# Editing a nanobody against a bacterial antibiotic biosynthesis monooxygenase

The binder, a nanobody, covered a mostly helical surface of a bacterial antibiotic biosynthesis monooxygenase, where hydrophobic side chains lay among charged and polar ones. All structures and binding outcomes described here were computed rather than measured.

Target sequence: MLTKAVFATLVAREGKEAEVEVFLRSAKTIIEGEPGTRTWYAVKINSREYGIFDTFDDEKGMQTHLHGRVAEALAAQAPELFSEDPIISTYDILANT

Starting nanobody: QVQLQESGGGLVQAGGSLRLSCAASGRTDDILFMGWFRQAPGKEREFVAAVSWSDGETYNADSVKGRFTISRDNAKNTVSLQMNSLKPEDTAVYYCAAITKDISYSPLWDYWGQGTQVTVSS

Predicted complex (target, then binder):
Amino acid sequence: MLTKAVFATLVAREGKEAEVEVFLRSAKTIIEGEPGTRTWYAVKINSREYGIFDTFDDEKGMQTHLHGRVAEALAAQAPELFSEDPIISTYDILANT
Amino acid sequence: QVQLQESGGGLVQAGGSLRLSCAASGRTDDILFMGWFRQAPGKEREFVAAVSWSDGETYNADSVKGRFTISRDNAKNTVSLQMNSLKPEDTAVYYCAAITKDISYSPLWDYWGQGTQVTVSS
């Protein structure tokens, strides 16, 4: 049963859009090796804005992901790729299908 | 533990074409993406193009869209960059790079070649 979610908002620097998309596509493959992350969606909101929505069974799975390889790579890449610090928020899931 | 070797650089007149190749060896099963960066004298290294190793989806910097085409050959573990309509501004050292599943967590592009010079004369 999914109980926890994370949503991250990313704003690409002008000219970095392709690299942000490569980063997000590479992260999918890495997340597939992370069983505590139940669902993971990377979305393009507009020409420069992207989002990541993730779901977890519990707090432990969420915290493992937030301290995992993709989260570390995101933080390390942020100064070069994004014009604003990524906004990362956590949520309790009230309902899902 | 992936090694990358570029080839195909050289001198070409503006408006001309070149094809770069990059061969990967070592633990190539771990490759997720291969791509190209370039660095002109006195400038920062910039992204040119990348291709996903699993599905072949390609990504190009705006500065080369419509002129450069990246392609892959998974059987030979190579990536190529077809560069058409070359401009003097494309003069740079071109580097092959790879993203892998390797445990080295940062930077994203884990492995780099030595570079190959492309010079576009007017």

Numbering runs sequentially along each chain and follows no antibody scheme. At the start, the binder's CDR1 lay against target Val22, Arg25, Ser26 and Thr29, while CDR2 gathered around Arg25. CDR3 reached across target Phe23, Arg69 and Gln77. Each trial edited the template, meaning the best design up to that point, and was compared with it.

## Trial 1: Ala50Asn/Leu108Thr

Due to Ala50Asn/Leu108Thr, the predicted interaction was severely undermined. Binder Ala50 in CDR2 had grazed target Val22, and Leu108 in CDR3 had rested on target Phe23 and Gln77. The variant could not be placed reliably, so its contacts were unknown. Putting polar groups beside hydrophobic target residues may have been costly at either position.

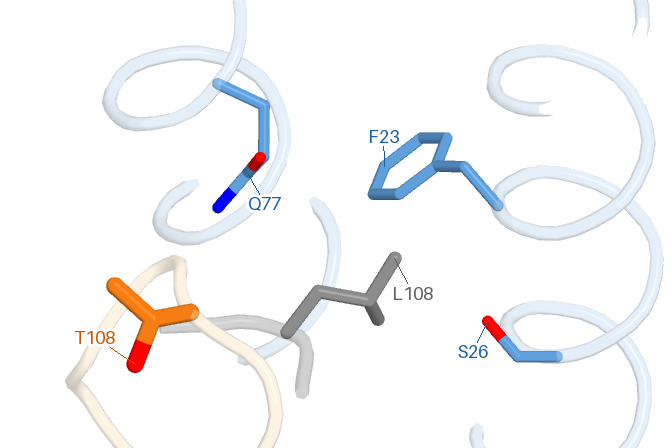
Leu108Thr overlaid on the earlier pose near Phe23, Ser26 and Gln77, with the old side chain gray, the new one orange and target residues blue. Dashes in these pictures mark polar contacts in a single prediction; the text counts only contacts that most of the models share.

## Trial 2: Ile99Arg/Thr100Gln

CDR3 was changed by Ile99Arg/Thr100Gln, and the outcome for predicted binding was a decline. Ile99 had packed on target Ser26, whereas arginine only brushed Ser26 and Ile30. Gln100 lost threonine's faint touch on target Arg69. Binder Tyr105 gained contacts with target Phe23 and Ser26, but this apparently did not offset the looser packing, the broken salt bridge from binder Asp55 to target Arg25, and the lost backbone hydrogen bond from binder Lys101 to Arg69.

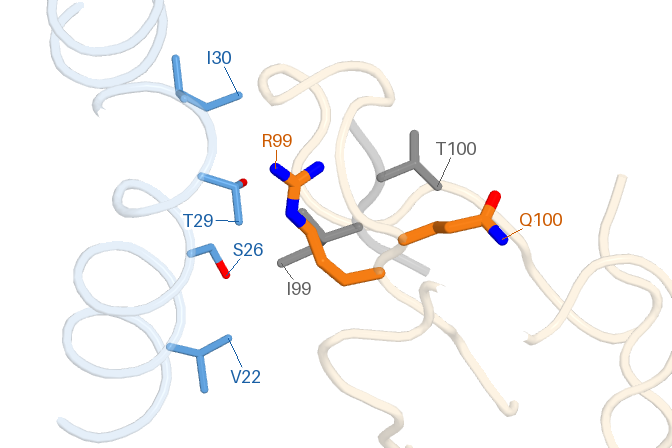
Ile99Arg/Thr100Gln with target Val22, Ser26, Thr29 and Ile30.

## Trial 3: Ser52Arg/Asp110Ala

Ser52Arg/Asp110Ala on the binder took predicted binding below the template's. In CDR2, a serine at the edge of target Arg25 became a positive charge close to it, and repulsion was a likely cost. Binder Asp55 lost its salt bridge to Arg25, and binder Tyr59 came off target Glu21. Position 110 had no lasting target contact in either form.

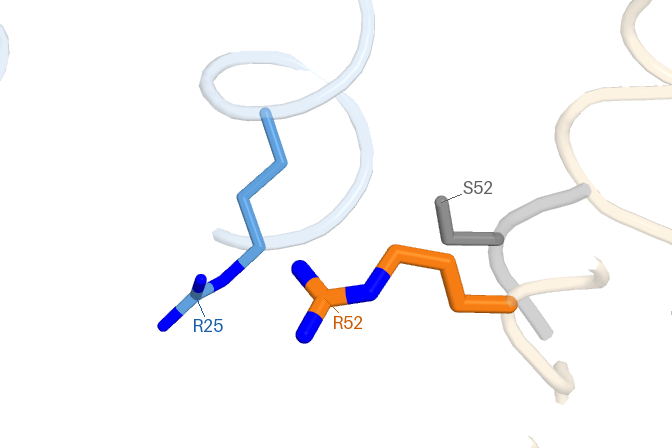
Ser52Arg beside target Arg25.

## Trial 4: Phe33Leu/Tyr105Phe

With Phe33Leu/Tyr105Phe, the modelled interaction was greatly weakened, and no dependable pose emerged. Phe33 in CDR1 had spanned target Val22, Arg25 and Ser26, while Tyr105 in CDR3 had only skimmed target Glu72. Loss of the broad, flat ring at 33 seemed the likelier cause, although the edits were not separated.

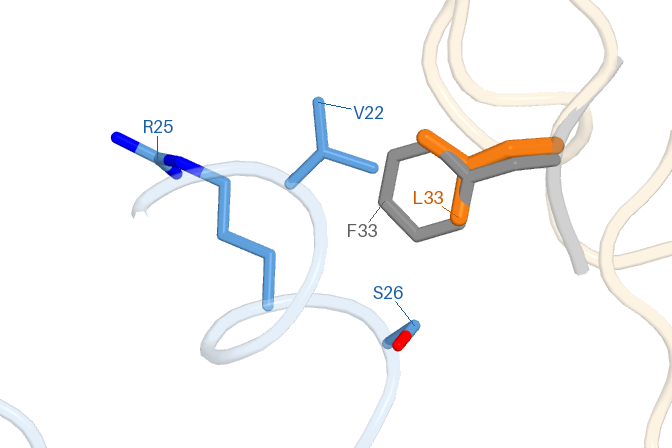
Phe33Leu with target Val22, Arg25 and Ser26.

## Trial 5: Phe33Leu/Leu108Glu

The binder received Phe33Leu/Leu108Glu, and the result was a steep decline in predicted binding. Again the pose was too uncertain to read. Besides removing the ring from target Val22, Arg25 and Ser26, the pair put a charge where leucine had covered target Phe23, probably a poor setting for a carboxylate.

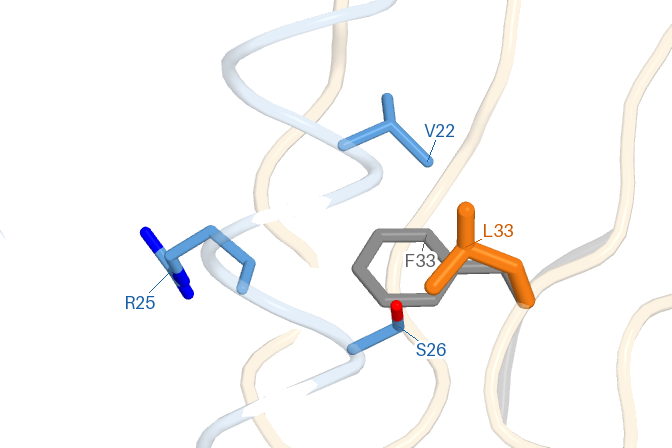
Phe33Leu overlaid on the earlier pose, with target Val22, Arg25 and Ser26.

## Trial 6: Phe33Met/Asp55Trp

Phe33Met/Asp55Trp sent expected binding far below the template's. Met33 kept target Val22 and Ser26 but no longer packed on Arg25. Trp55 gave up aspartate's salt bridge to Arg25 and leaned on target Lys28. Binder Glu57 took over the bridge, so the large drop may have owed more to the missing ring than to the missing charge.

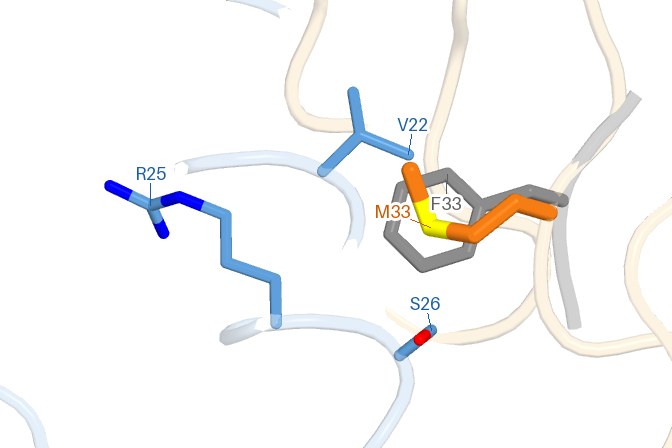
Phe33Met with target Val22, Arg25 and Ser26.

## Trial 7: Ser106Arg/Asp110Asn

Ser106Arg/Asp110Asn left the predicted interaction essentially undisturbed. Neither CDR3 position had held a steady contact. Arg106 just reached target Glu72 without forming a salt bridge, and Asn110 remained uninvolved. The template was kept.

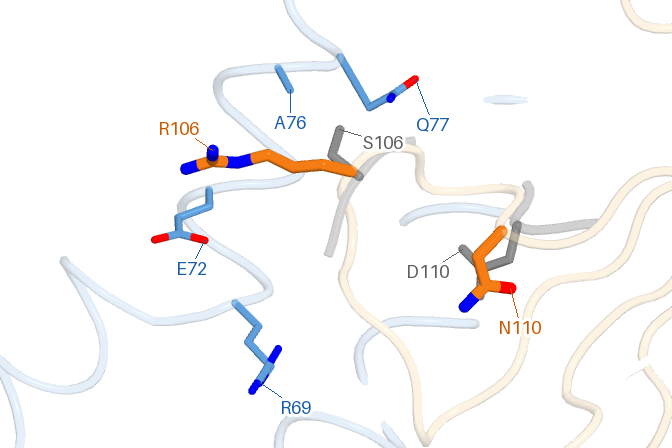
Ser106Arg/Asp110Asn with target Arg69, Glu72, Ala76 and Gln77.

## Trial 8: Ser106Glu/Pro107Asp

Two acids entered CDR3 through Ser106Glu/Pro107Asp, with no real change in predicted binding. Glu106 brushed target Ala76 and Gln77, and Asp107 touched Gln77 as lightly as proline had. Position 106 had now accepted either charge, consistent with an exposed place at the rim.

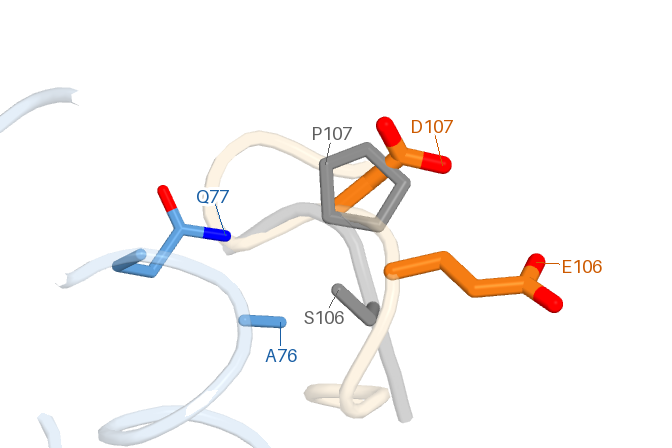
Ser106Glu/Pro107Asp near target Ala76 and Gln77.

## Trial 9: Phe33Trp/Tyr59His

Phe33Trp/Tyr59His brought modelled binding down relative to the template. Trp33 covered the same target residues as phenylalanine. In CDR2, His59 kept the hydrogen bond to target Arg25 and packed on it and Val22, but lost Glu21. Binder Asp55 also lost its salt bridge. A bulkier ring at 33 and a shorter one at 59 may have fitted less well around Arg25.

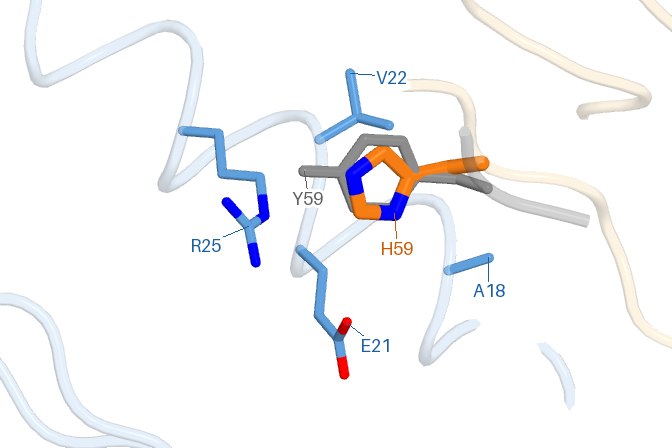
Tyr59His with target Ala18, Glu21, Val22 and Arg25.

## Trial 10: Tyr105Ser/Leu108Tyr

Due to Tyr105Ser/Leu108Tyr, the predicted interaction was reinforced. Tyr108 preserved leucine's packing on target Phe23 and Gln77 and added a hydrogen bond to the backbone of target Glu19. Ser105 exchanged a marginal touch on target Glu72 for a backbone hydrogen bond with Arg69. These gains apparently outweighed the loss of several binder contacts: Asp55's salt bridge, Lys101's backbone bond and framework Phe47's packing on target Ala18. Both edits were carried into the new template.

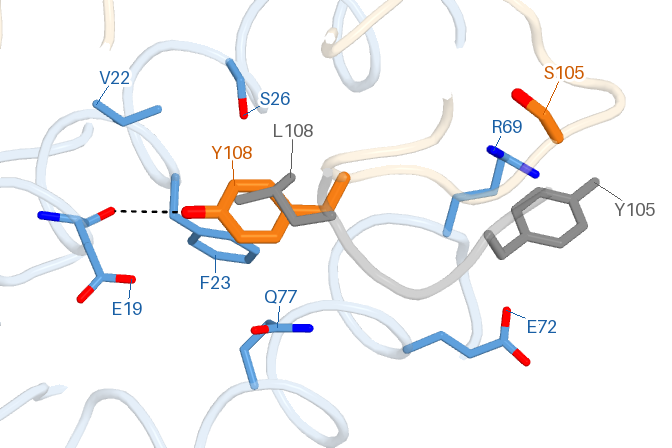
Tyr105Ser/Leu108Tyr with target Glu19, Phe23, Arg69, Glu72 and Gln77.

## Trial 11: Ser106Gly/Tyr108Phe

The new template was altered by Ser106Gly/Tyr108Phe, and predicted binding declined. Phe108 packed on target Val22, Phe23 and Gln77 but lacked the bond to Glu19. Gly106 lost a light touch on target Arg69. Binder residues 103 and 105 lost their backbone bonds to Arg69, although Lys101 regained one. The missing hydroxyl, a more flexible loop, or both could have been responsible.

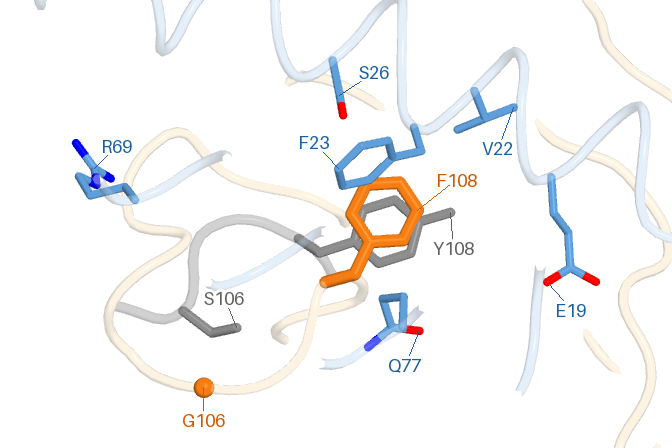
Ser106Gly/Tyr108Phe with target Glu19, Val22, Phe23, Arg69 and Gln77.

## Trial 12: Phe33Tyr/Ser105Asn

Phe33Tyr/Ser105Asn put expected binding below the template's. Tyr33 retained target Val22, Arg25 and Ser26, and Asn105 retained the backbone bond with Arg69. Only binder Lys101's packing on target Thr29 disappeared, so the contacts explained little of the drop.

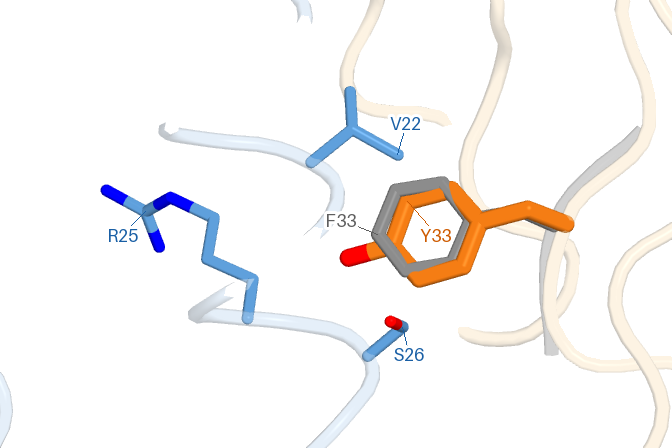
Phe33Tyr with target Val22, Arg25 and Ser26.

## Trial 13: Leu32Thr/Phe33Glu

With Leu32Thr/Phe33Glu in CDR1, the computed interaction was badly undermined. Thr32 still lay on target Thr29, but Glu33 held only Ser26, giving up Val22 and Arg25. Binder Lys101 left Thr29, and the return of Asp55's salt bridge brought no rescue. Despite the nearby positive charge of target Arg25, position 33 appeared to need a ring more than an acid.

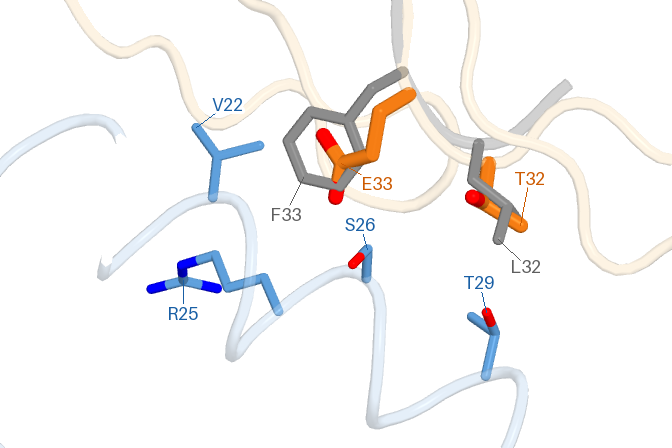
Leu32Thr/Phe33Glu with target Val22, Arg25, Ser26 and Thr29.

## Trial 14: Leu32Met/Tyr59Arg

The edits Leu32Met/Tyr59Arg were made, and the outcome was poorer predicted binding. Met32 extended from target Thr29 to Ile30. Arg59 formed a salt bridge with target Glu21, but replaced tyrosine's packing and hydrogen bond on Arg25 with a close like charge. Repulsion may have outweighed the gains, which included a bridge from binder Glu57 to Arg25.

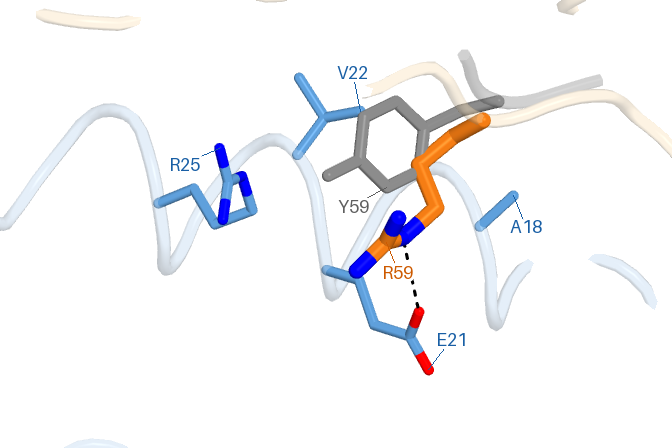
Tyr59Arg with target Ala18, Glu21, Val22 and Arg25.

## Trial 15: Ile103Trp/Pro107Asn

Ile103Trp/Pro107Asn in CDR3 raised predicted binding above the template's. Ile103 had offered only a backbone hydrogen bond with target Arg69. Tryptophan kept it and settled against target Phe23, Ser26, Ala27, Ile30, Val70 and Ala73, a largely nonpolar patch suited to a broad ring. Asn107 gave up proline's packing on Ala73 and only grazed Gln77, while a backbone bond to Arg69 passed from binder Ser105 to Asp102. The added packing was a plausible, though not isolated, cause. Both edits joined the template.

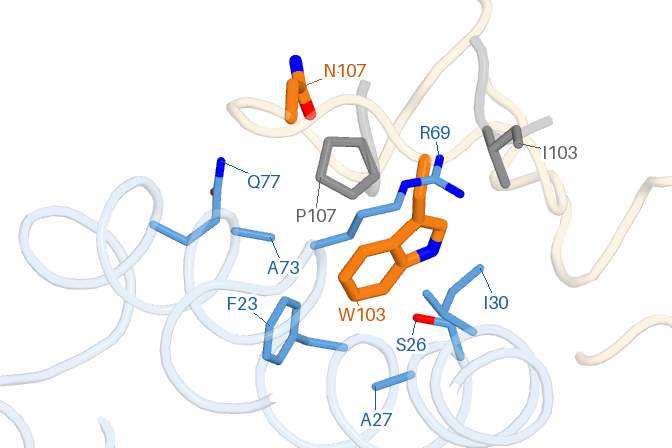
Ile103Trp/Pro107Asn, with the old binder overlaid on the new pose, near target Phe23, Ile30, Arg69, Ala73 and Gln77.

## Trial 16: Asp102Asn/Tyr108Phe

Due to Asp102Asn/Tyr108Phe, the modelled interaction was weakened. Asn102 kept the backbone bond with target Arg69, and Phe108 kept the packing on Phe23 and Gln77. Tyr108 no longer showed a bond to target Glu19 in this template, so the contacts left the decline unexplained. Removing a negative charge near Arg69 was one possibility.

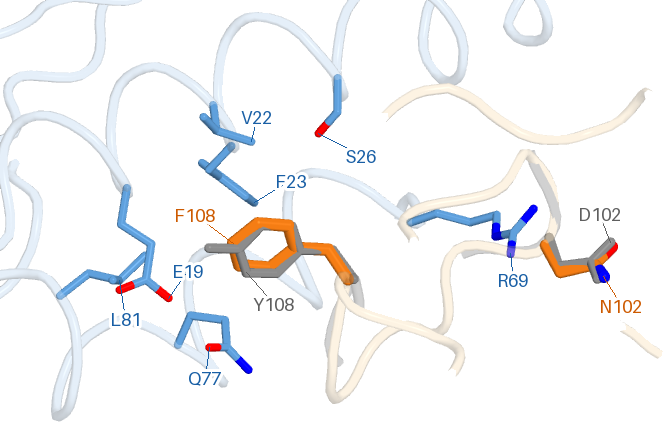
Asp102Asn/Tyr108Phe with target Glu19, Phe23, Arg69 and Gln77.

## Trial 17: Glu57Asp/Tyr108His

The binder was given Glu57Asp/Tyr108His, and predicted binding showed little change. The shorter Asp57 lost glutamate's salt bridge to target Arg25, suggesting that the bridge was dispensable. His108 maintained the packing on target Phe23 and Gln77. The template stayed in place.

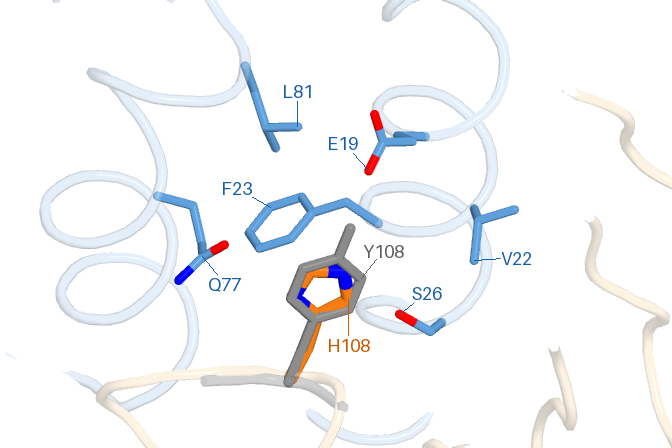
Tyr108His with target Glu19, Phe23, Gln77 and Leu81.

## Trial 18: Tyr59Phe/Trp103Ser

Tyr59Phe/Trp103Ser left expected binding roughly level with the template, which was retained. Phe59 kept its packing but lost the hydrogen bond to target Arg25. Ser103 shed all of tryptophan's packing and only brushed target Arg69. The pose shifted: binder Leu32 gained target Ile30, binder Phe47 gained Ala18 and Val22, and binder Tyr108 left Gln77. The new fit may have compensated, which cautioned against treating Trp103 as essential.

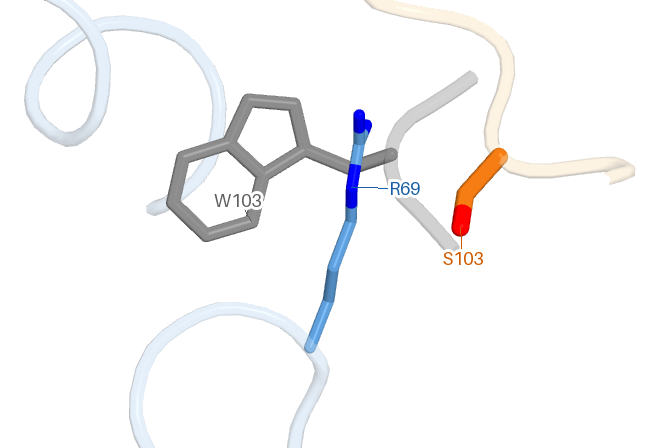
Trp103Ser near target Arg69, with the old binder overlaid on the new pose.

## Trial 19: Asp102Trp/Tyr108His

With Asp102Trp/Tyr108His, the predicted interaction was undermined. Trp102 preserved the backbone bond with target Arg69 but added no packing, and His108 stayed on target Phe23 and Gln77. Binder Leu32 gained target Ser26. These contacts did not account for the drop. Since His108 had been tolerated in trial 17, suspicion fell on replacing Asp102, as also happened in trial 16.

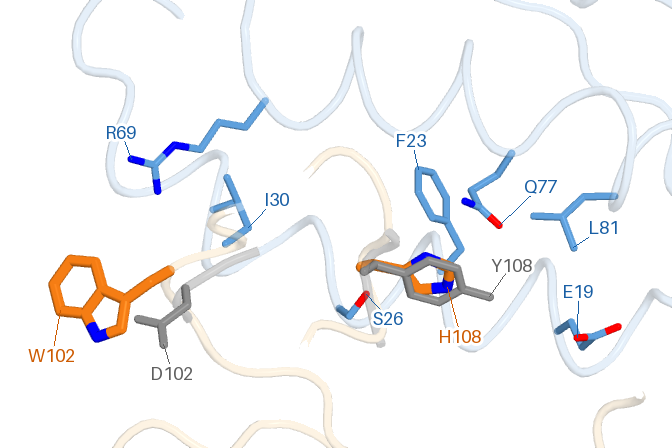
Asp102Trp/Tyr108His with target Phe23, Ile30, Arg69 and Gln77.

## The resulting design

The best design came from trial 15 and carried Ile103Trp/Tyr105Ser/Pro107Asn/Leu108Tyr. It was predicted to bind far better than the starting nanobody, with a confidently modelled interface.

Final nanobody: QVQLQESGGGLVQAGGSLRLSCAASGRTDDILFMGWFRQAPGKEREFVAAVSWSDGETYNADSVKGRFTISRDNAKNTVSLQMNSLKPEDTAVYYCAAITKDWSSSNYWDYWGQGTQVTVSS

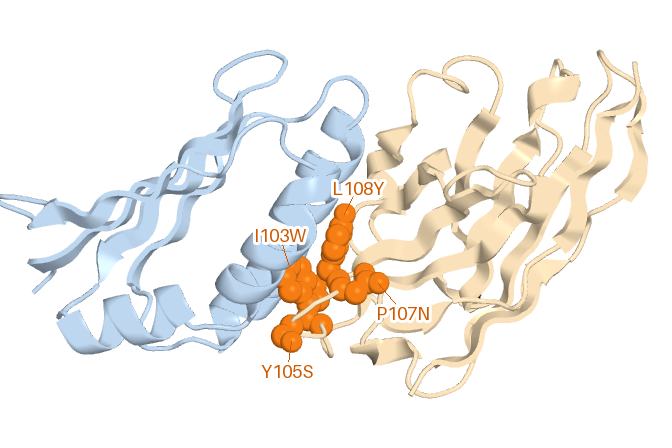
The whole final complex, with the target pale blue, the binder pale orange and side chains that differ from the start as orange spheres.

## What this target wanted from a binder

The predictions favored phenylalanine at binder position 33, over target Val22, Arg25 and Ser26. Variants with other rings there fared worse and those without a ring far worse, though each carried a second edit. Binder Leu32, Ile99, Lys101 and Trp109 supplied surrounding packing along the same target helix.

In CDR3, the predictions favored Tyr108 against target Phe23 and Gln77. Histidine was tolerated there once, whereas both phenylalanine variants declined, and the threonine and glutamate variants lost a reliable pose. Trp103, introduced with Asn107, covered the nonpolar patch around target Phe23, Ile30 and Val70, although a shifted pose managed without it. Ser105 and Asp102 looked worth keeping in the stretch whose backbone met target Arg69. Positions 106 and 110 appeared tolerant of polar substitutions.

Around target Arg25, the predictions favored tyrosine or possibly phenylalanine at binder position 59, while individual salt bridges seemed expendable. The things to avoid were arginine at binder positions 52 or 59, beside that positive charge, and small or charged replacements for the hydrophobic packing at 33, 99 and 108.